The target is a cupin domain-containing protein from Pelagibacterium sp. YIM 151497.

Target sequence: MALAHVEPGASRNLLHEPQTAKSTALVKTDAFEAINLVVPQGRIIAPHDVEGPITLYCIKGRVALVLEEKEVEMQTGDWLHLEGGITHGLRGVEEARLILTIIYVQG

Starting nanobody, numbered sequentially along the chain: QVQLQESGGGLVQTGGSLRLSCKASGRTSSIKRMAWSRQAPGKQREFVASIVWSNGKTYYSGSVKGRFTVSRDNAKETVYLQMNDLKPEDSAVYYCAAIVESPSGEPYGDEYYWGRGTQVTVSS

Here is the predicted structure of the unmutated complex.
Amino acid sequence: MALAHVEPGASRNLLHEPQTAKSTALVKTDAFEAINLVVPQGRIIAPHDVEGPITLYCIKGRVALVLEEKEVEMQTGDWLHLEGGITHGLRGVEEARLILTIIYVQG
Amino acid sequence: QVQLQESGGGLVQTGGSLRLSCKASGRTSSIKRMAWSRQAPGKQREFVASIVWSNGKTYYSGSVKGRFTVSRDNAKETVYLQMNDLKPEDSAVYYCAAIVESPSGEPYGDEYYWGRGTQVTVSS
Repeated sequence: MALAHVEPGASRNLLHEPQTAKSTALVKTDAFEAINLVVPQGRIIAPHDVEGPITLYCIKGRVALVLEEKEVEMQTGDWLHLEGGITHGLRGVEEARLILTIIYVQG
Repeated sequence: QVQLQESGGGLVQTGGSLRLSCKASGRTSSIKRMAWSRQAPGKQREFVASIVWSNGKTYYSGSVKGRFTVSRDNAKETVYLQMNDLKPEDSAVYYCAAIVESPSGEPYGDEYYWGRGTQVTVSS
């Protein structure tokens, strides 16, 4: 849909928008992308890795971040980052929304 | 558009082994990864293991690492879960999933197709 990306300098209040059924890209540039992740309760995103570092910010709800050796619970307001190559997955503990930012590395 | 059939579950004693199978059919050419999850009564479904279809890279939850092995047979479009040194806490319904690349190409937009599950019961 033509509604996917946020223009540079334009603000968008994601908390005031209705929850959508699926994740959407907020922006994708040559340097990074940002994604509005929707994680329903009980949903599993199987562990994987990406080359560049990522950040995760839980703006609503509760998830478990699944790492190789542990799970880290994130709730509304929690933020973290992972170095590139770190294996991670998610599980919806409660219906949740997160902002995922993926930093592209120099190829 | 992808159908999955798990088999190989059953009753086994603590310390025993089982091998689960999951055969994929339908539009299997778009499968990127295959995964196993499990759900015990009263608990949320949890990730167990996965394998990347193209290169065989595997991922395991900490609770099964070193005891379970996921593998694949491309010619049979089948993924396996070898479960060794089984414990009572491994008792669950085990579900196979096929992870299919989303039409948009976004990794977090991939579609999941689930099987009906196969029961594994580990007795003391």

Every structure and every effect on binding described here is computed rather than measured.

## Variant 1: R33E

The binder's R33, in CDR1, hydrogen-bonds to the backbone of target A46 and P47. Should the binder carry R33E, its predicted affinity falls. No reliable complex emerges, probably because glutamate cannot donate hydrogen bonds to backbone carbonyls. The starting design remains the parent.

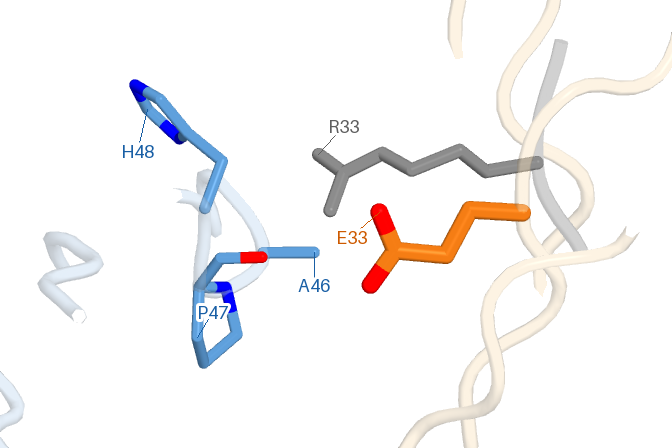
R33E beside target A46, P47 and H48, with the old side chain gray, the new one orange and target residues blue. In every panel, a dashed line is a polar contact in that particular model; the description keeps to bonds found in a majority of the models.

## Variant 2: G109L

G109, in CDR3, has no lasting contact with the target. With G109L, the modelled binder holds on more firmly. Leucine lies against target S23, T24 and I35, presumably burying surface that glycine left open. Nearby, the binder's E106 gains a salt bridge to target K28, while its Y108 loses a hydrogen bond to target H48. This becomes the parent.

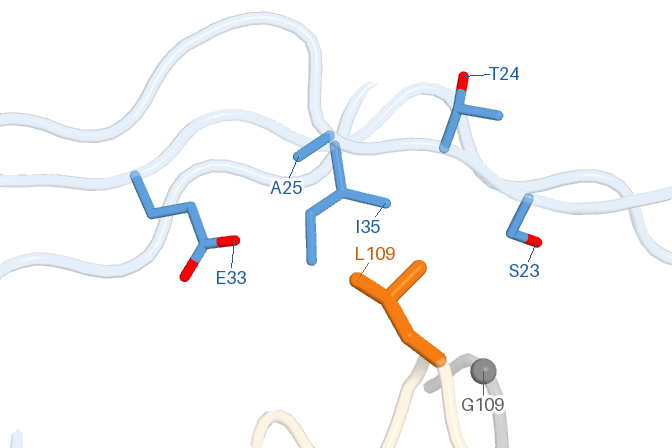
G109L with target S23, T24, A25, E33 and I35.

## Variant 3: N55S

N55, in CDR2, does not engage the target. The calculations indicate that N55S is neutral toward complex formation. Serine makes no lasting contact either, which likely explains the indifference, and the parent keeps asparagine.

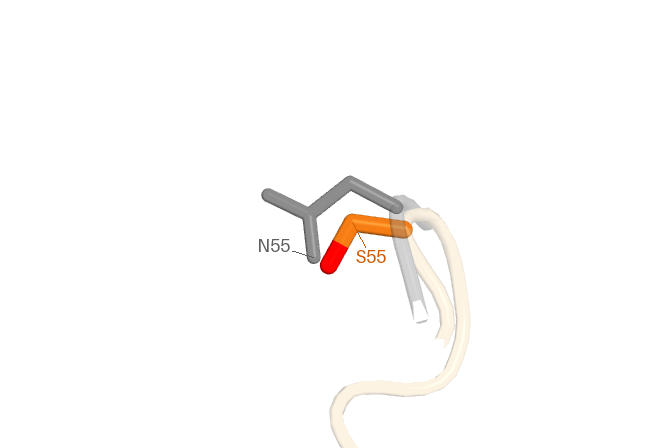
N55S, with no target residue near enough to draw.

## Variant 4: Y59L, P107L, Y108T

In CDR2, Y59 rests on target P47, H48 and T87 and hydrogen-bonds to D49. In CDR3, P107 touches target H48 and V50, while Y108 sits among I35, H48, V50, L100 and I102 and hydrogen-bonds to H88. Y59L, P107L and Y108T together give what is likely a far poorer binder than the parent. The complex cannot be modelled with confidence. Losing both aromatic rings and the proline's rigidity may be too much, though their shares cannot be separated.

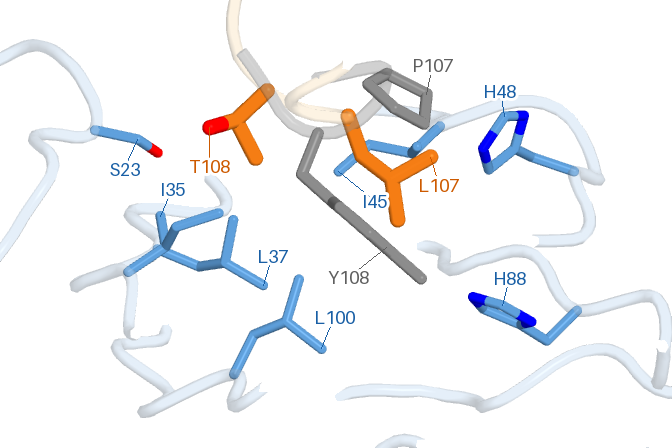
Y108T and P107L with target I35, L37, H48, H88 and L100.

## Variant 5: R33A, Y108F, L109F

The parent's R33 bonds to the backbone of target P47, its Y108 bonds to target H88, and its L109 covers target S23, T24 and I35. Following R33A, Y108F and L109F, the target is predicted to be bound less well. Both phenylalanines find packing partners, but A33 loses touch with the target and F108 has no hydroxyl for H88. The missing hydrogen bonds may matter, but no replacement is isolated here.

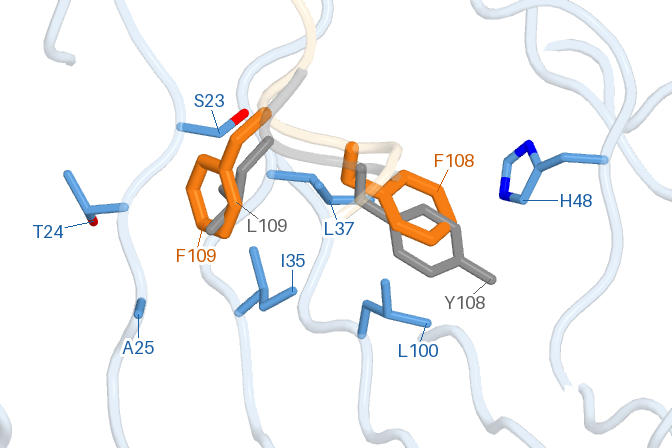
Y108F and L109F with target S23, T24, I35, L37, H48 and L100.

## Variant 6: Y108I

Y108 occupies a largely hydrophobic pocket on the target, with H88 as its polar partner. Should the binder carry Y108I, its computed affinity rises. Isoleucine gives up the hydrogen bond and settles against target L37, I45, H48 and L100, while the binder's Y112 gains packing against target A46. A branched aliphatic side chain seems to suit these walls well enough to make that bond dispensable. I108 joins L109 in the new parent.

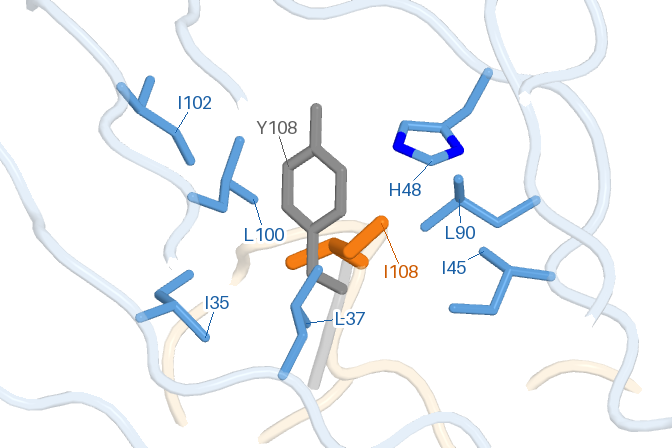
Y108I among target I35, L37, I45, H48, L100 and I102.

## Variant 7: R33E, Y59E, Y112R

The binder's R33, Y59 and CDR3 residue Y112 all grip the target loop from A46 to D49, with Y112 both touching A46 and bonding to its backbone. With R33E, Y59E and Y112R, the binder is expected to hold the target far less firmly. No dependable binding mode appears. R33E was unfavorable alone, and E59 would put a negative charge near target D49, which could add to the cost.

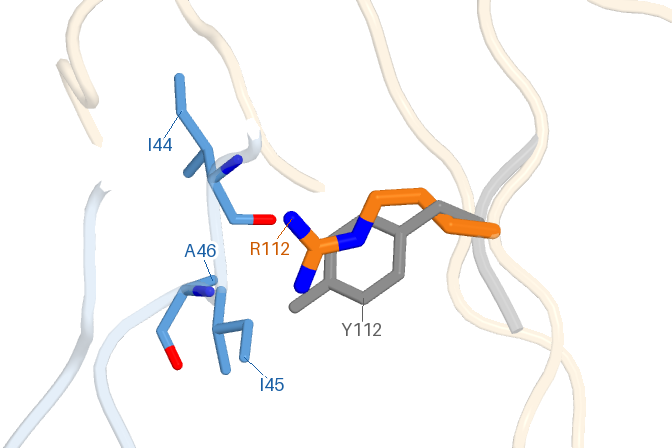
Y112R laid onto the parent's pose, beside target I44, I45 and A46.

## Variant 8: I108H

I108 contacts target L37, I45, H48 and L100. The calculations indicate that I108H disfavors complex formation. Histidine hydrogen-bonds to target H48 and H88 but leaves L37 and I45, and the binder's Y59 loses its bond to target D49. The new polar contacts apparently do not repay the loss of hydrophobic ones, so isoleucine stays.

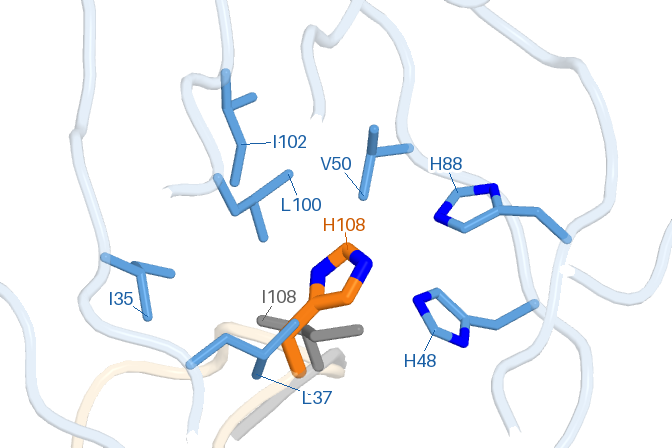
I108H among target I35, L37, H48, V50, H88 and L100.

## Variant 9: K57R

K57, in CDR2, forms a salt bridge with target D49. K57R gives a binder likely on par with the parent. Arginine makes the same bridge, suggesting that either positive side chain serves. Lysine is retained.

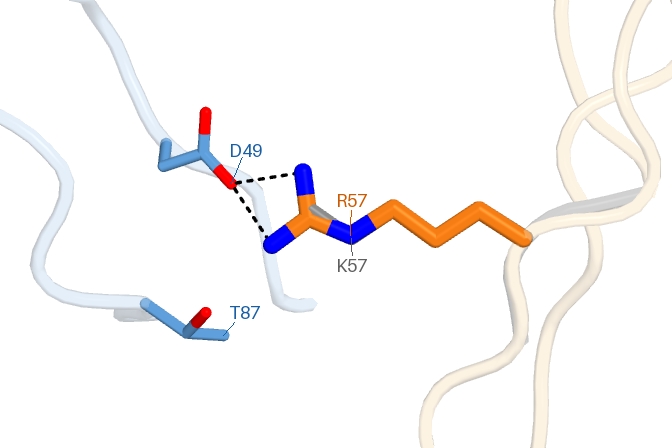
K57R with target D49 and T87.

## Variant 10: S50I

The binder's S50, in CDR2, only grazes target P47. Following S50I, the target is predicted to be bound worse than by the parent. Isoleucine reaches target A46, but the binder's F47 loses that same residue and its Y59 comes away from target P47 and H48. The added bulk seems to displace useful neighbors.

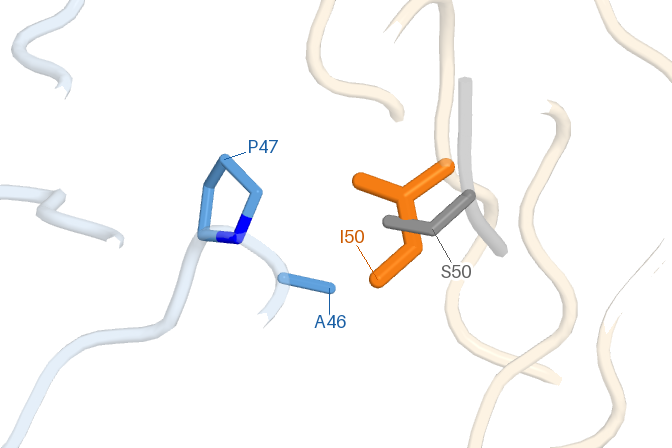
S50I beside target A46 and P47.

## Variant 11: N55S

N55 still makes no lasting target contact in the parent carrying I108. Should this binder carry N55S, its predicted affinity holds steady. Serine again stays clear of the target, and the parent is unchanged.

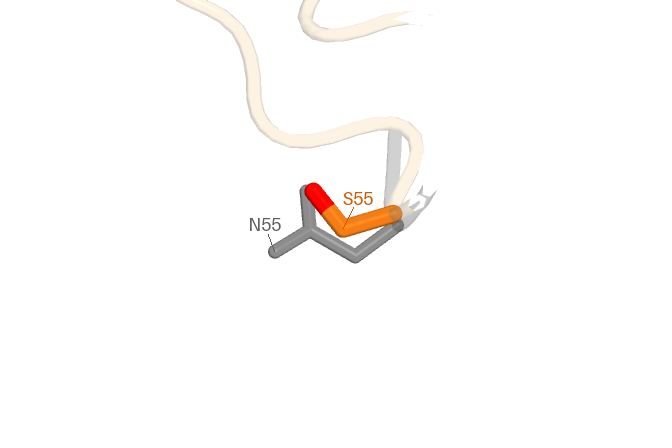
N55S in the I108 background, with no target residue close enough to show.

## Variant 12: Y59I, E106S, I108Y

Y59 touches target P47, H48 and T87 and bonds to D49, while I108 occupies the pocket. The binder's E106 lies against target I35 and I102, but also against the like-charged E33. With Y59I, E106S and I108Y, the modelled binder holds the target more firmly.

I59 keeps the contacts with target P47 and T87, S106 only brushes the surface, and Y108 recovers its broad packing and its bond to target H88. Relief of charge repulsion is a plausible contributor, but no replacement can be credited alone, and this does not show that tyrosine beats isoleucine at 108. All three pass into the new parent.

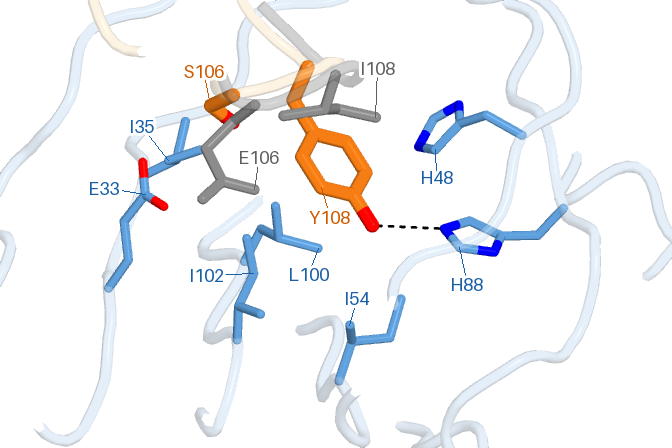
I108Y and E106S with target E33, I35, H48, H88, L100 and I102.

## Variant 13: R33Y, S106G, Y112L

The binder's R33 and Y112 bond to the target backbone at P47 and A46, respectively, while S106 makes only glancing contact. The calculations indicate that R33Y, S106G and Y112L together strongly disfavor complex formation. The binder finds no convincing position, perhaps because both backbone anchors change at once, and glycine may also loosen CDR3.

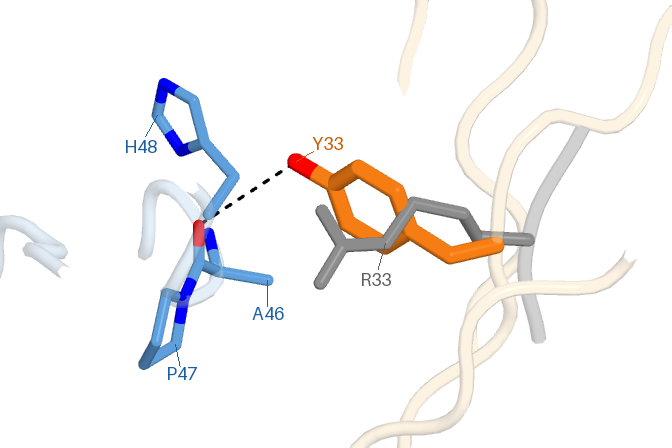
R33Y beside target A46, P47 and H48.

## Variant 14: Y112Q

Y112 leans on target A46 and hydrogen-bonds to its backbone. Y112Q gives what is likely a much poorer binder. Glutamine bonds to the backbone of target I44 and A46 but loses the packing, and the binder's framework Q44 loses its bond to target G92. Hydrogen bonding alone appears insufficient at 112.

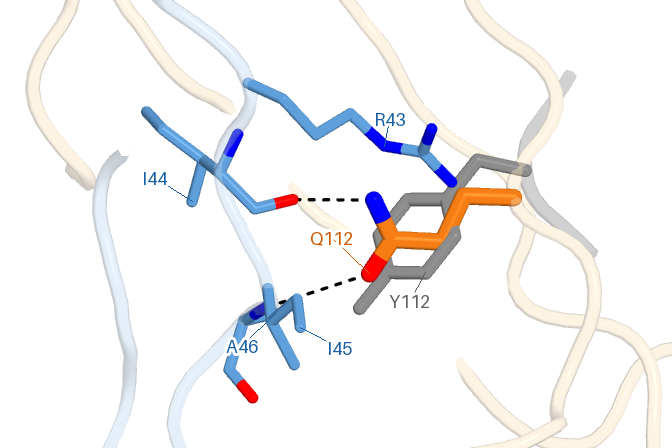
Y112Q with target R43, I44, I45 and A46.

## Variant 15: Y112F

This replacement removes only the hydroxyl from Y112, the binder residue bonded to target A46. Following Y112F, the target is predicted to be bound far worse. The ring now contacts target I45 and makes no hydrogen bond. Taken with the glutamine result, this suggests that the site needs ring and hydroxyl together.

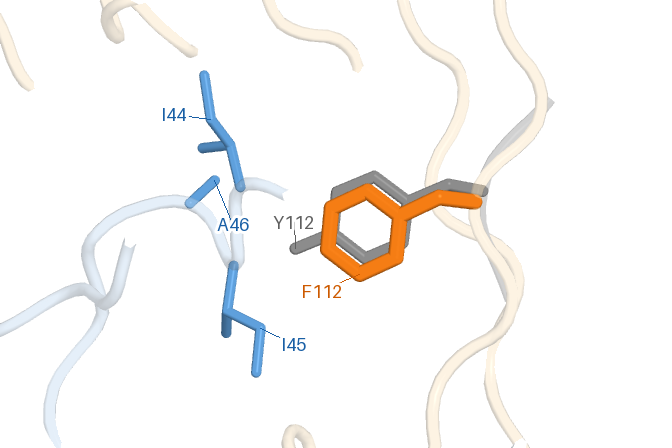
Y112F beside target I44, I45 and A46.

## Variant 16: R33Y

R33, bonded to the backbone of target P47, is now replaced by tyrosine with no other change. Should the binder carry R33Y, its computed affinity falls sharply. Tyrosine merely skims target H48, and the binder's Y112 trades its packing against target A46 for I45. The rigid ring probably cannot place a donor where the flexible arginine does.

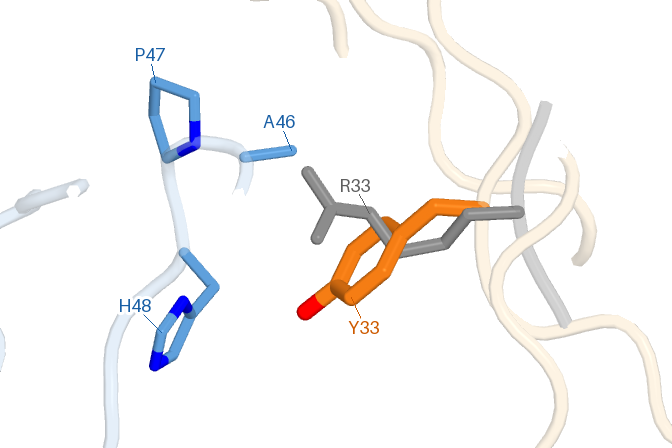
The single replacement R33Y with target A46, P47 and H48.

## Variant 17: I59H

I59 rests against target P47 and T87. With I59H, the binder is expected to hold the target less firmly. Histidine makes only faint contact with these and with target H48 and D49. This patch seems to prefer the nonpolar surface that isoleucine and tyrosine both supply.

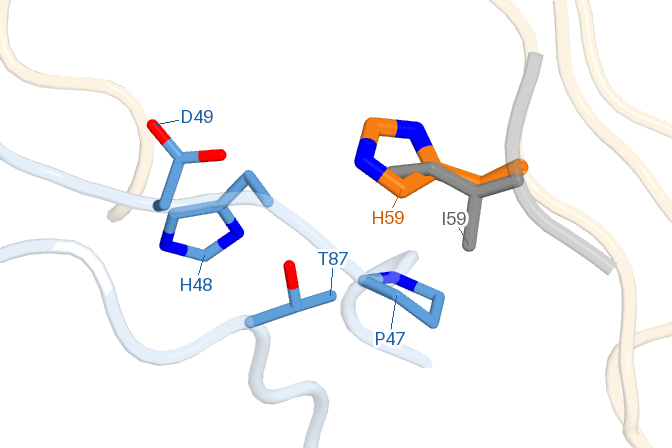
I59H with target P47, H48, D49 and T87.

## Variant 18: Y112T

The parent's Y112 offers target A46 both packing and a hydrogen bond. The calculations indicate that Y112T strongly disfavors complex formation. Threonine has a hydroxyl but makes no lasting contact, presumably because it is too short. The binder's R33 picks up a bond to the A46 backbone, which does not make up the loss.

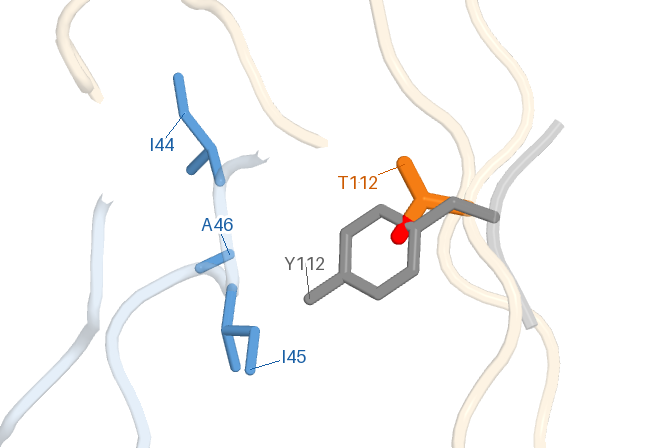
Y112T beside target I44, I45 and A46.

## Variant 19: Y112G

Here the side chain of Y112, which meets target A46, is removed entirely. Y112G gives what is likely a far poorer binder than the parent. No trustworthy complex is obtained, consistent with the loss of both ring and hydroxyl.

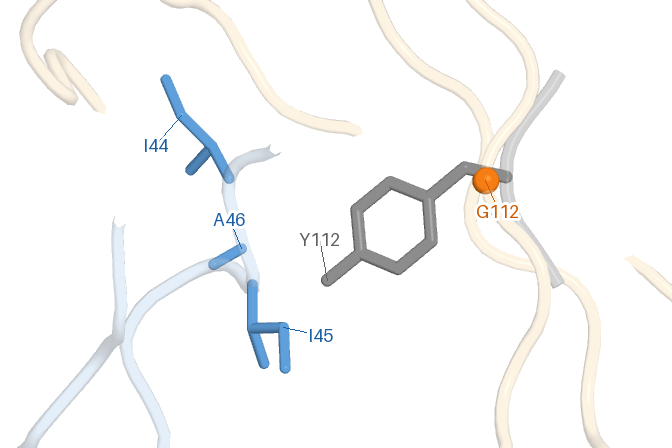
Y112G with target I44, I45 and A46.

## The best design

Variant 12 is the best overall and is predicted to bind far better than the starting nanobody, with a confidently modelled interface. It carries Y59I, E106S and G109L, and position 108 is back to tyrosine.

Final sequence: QVQLQESGGGLVQTGGSLRLSCKASGRTSSIKRMAWSRQAPGKQREFVASIVWSNGKTIYSGSVKGRFTVSRDNAKETVYLQMNDLKPEDSAVYYCAAIVESPSGSPYLDEYYWGRGTQVTVSS

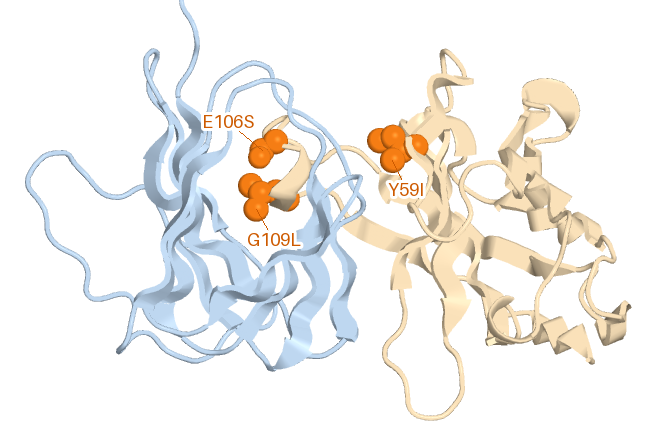
The final complex, with the target pale blue, the binder pale orange and side chains that differ from the start as orange spheres.

## What this target wants

The predictions favor a binder that grips the backbone of target A46 and P47 through R33 and Y112. Every variant altering either residue is predicted to bind worse, even the conservative Y112F.

They also favor hydrophobic bulk in CDR3: tyrosine or isoleucine at 108, in the pocket around target H48 and L100, and leucine at 109, against target S23, T24 and I35. In CDR2, position 59 suits isoleucine or tyrosine against target P47 and T87, and 57 takes lysine or arginine opposite target D49. The binder's framework Q44, R45 and F47 also contact the target, but were never varied.

The predictions argue against histidine at 59 or 108 and against the bulk of isoleucine at 50. Negative charge at 106, beside target E33, may also be worth avoiding, although that replacement was never tested alone.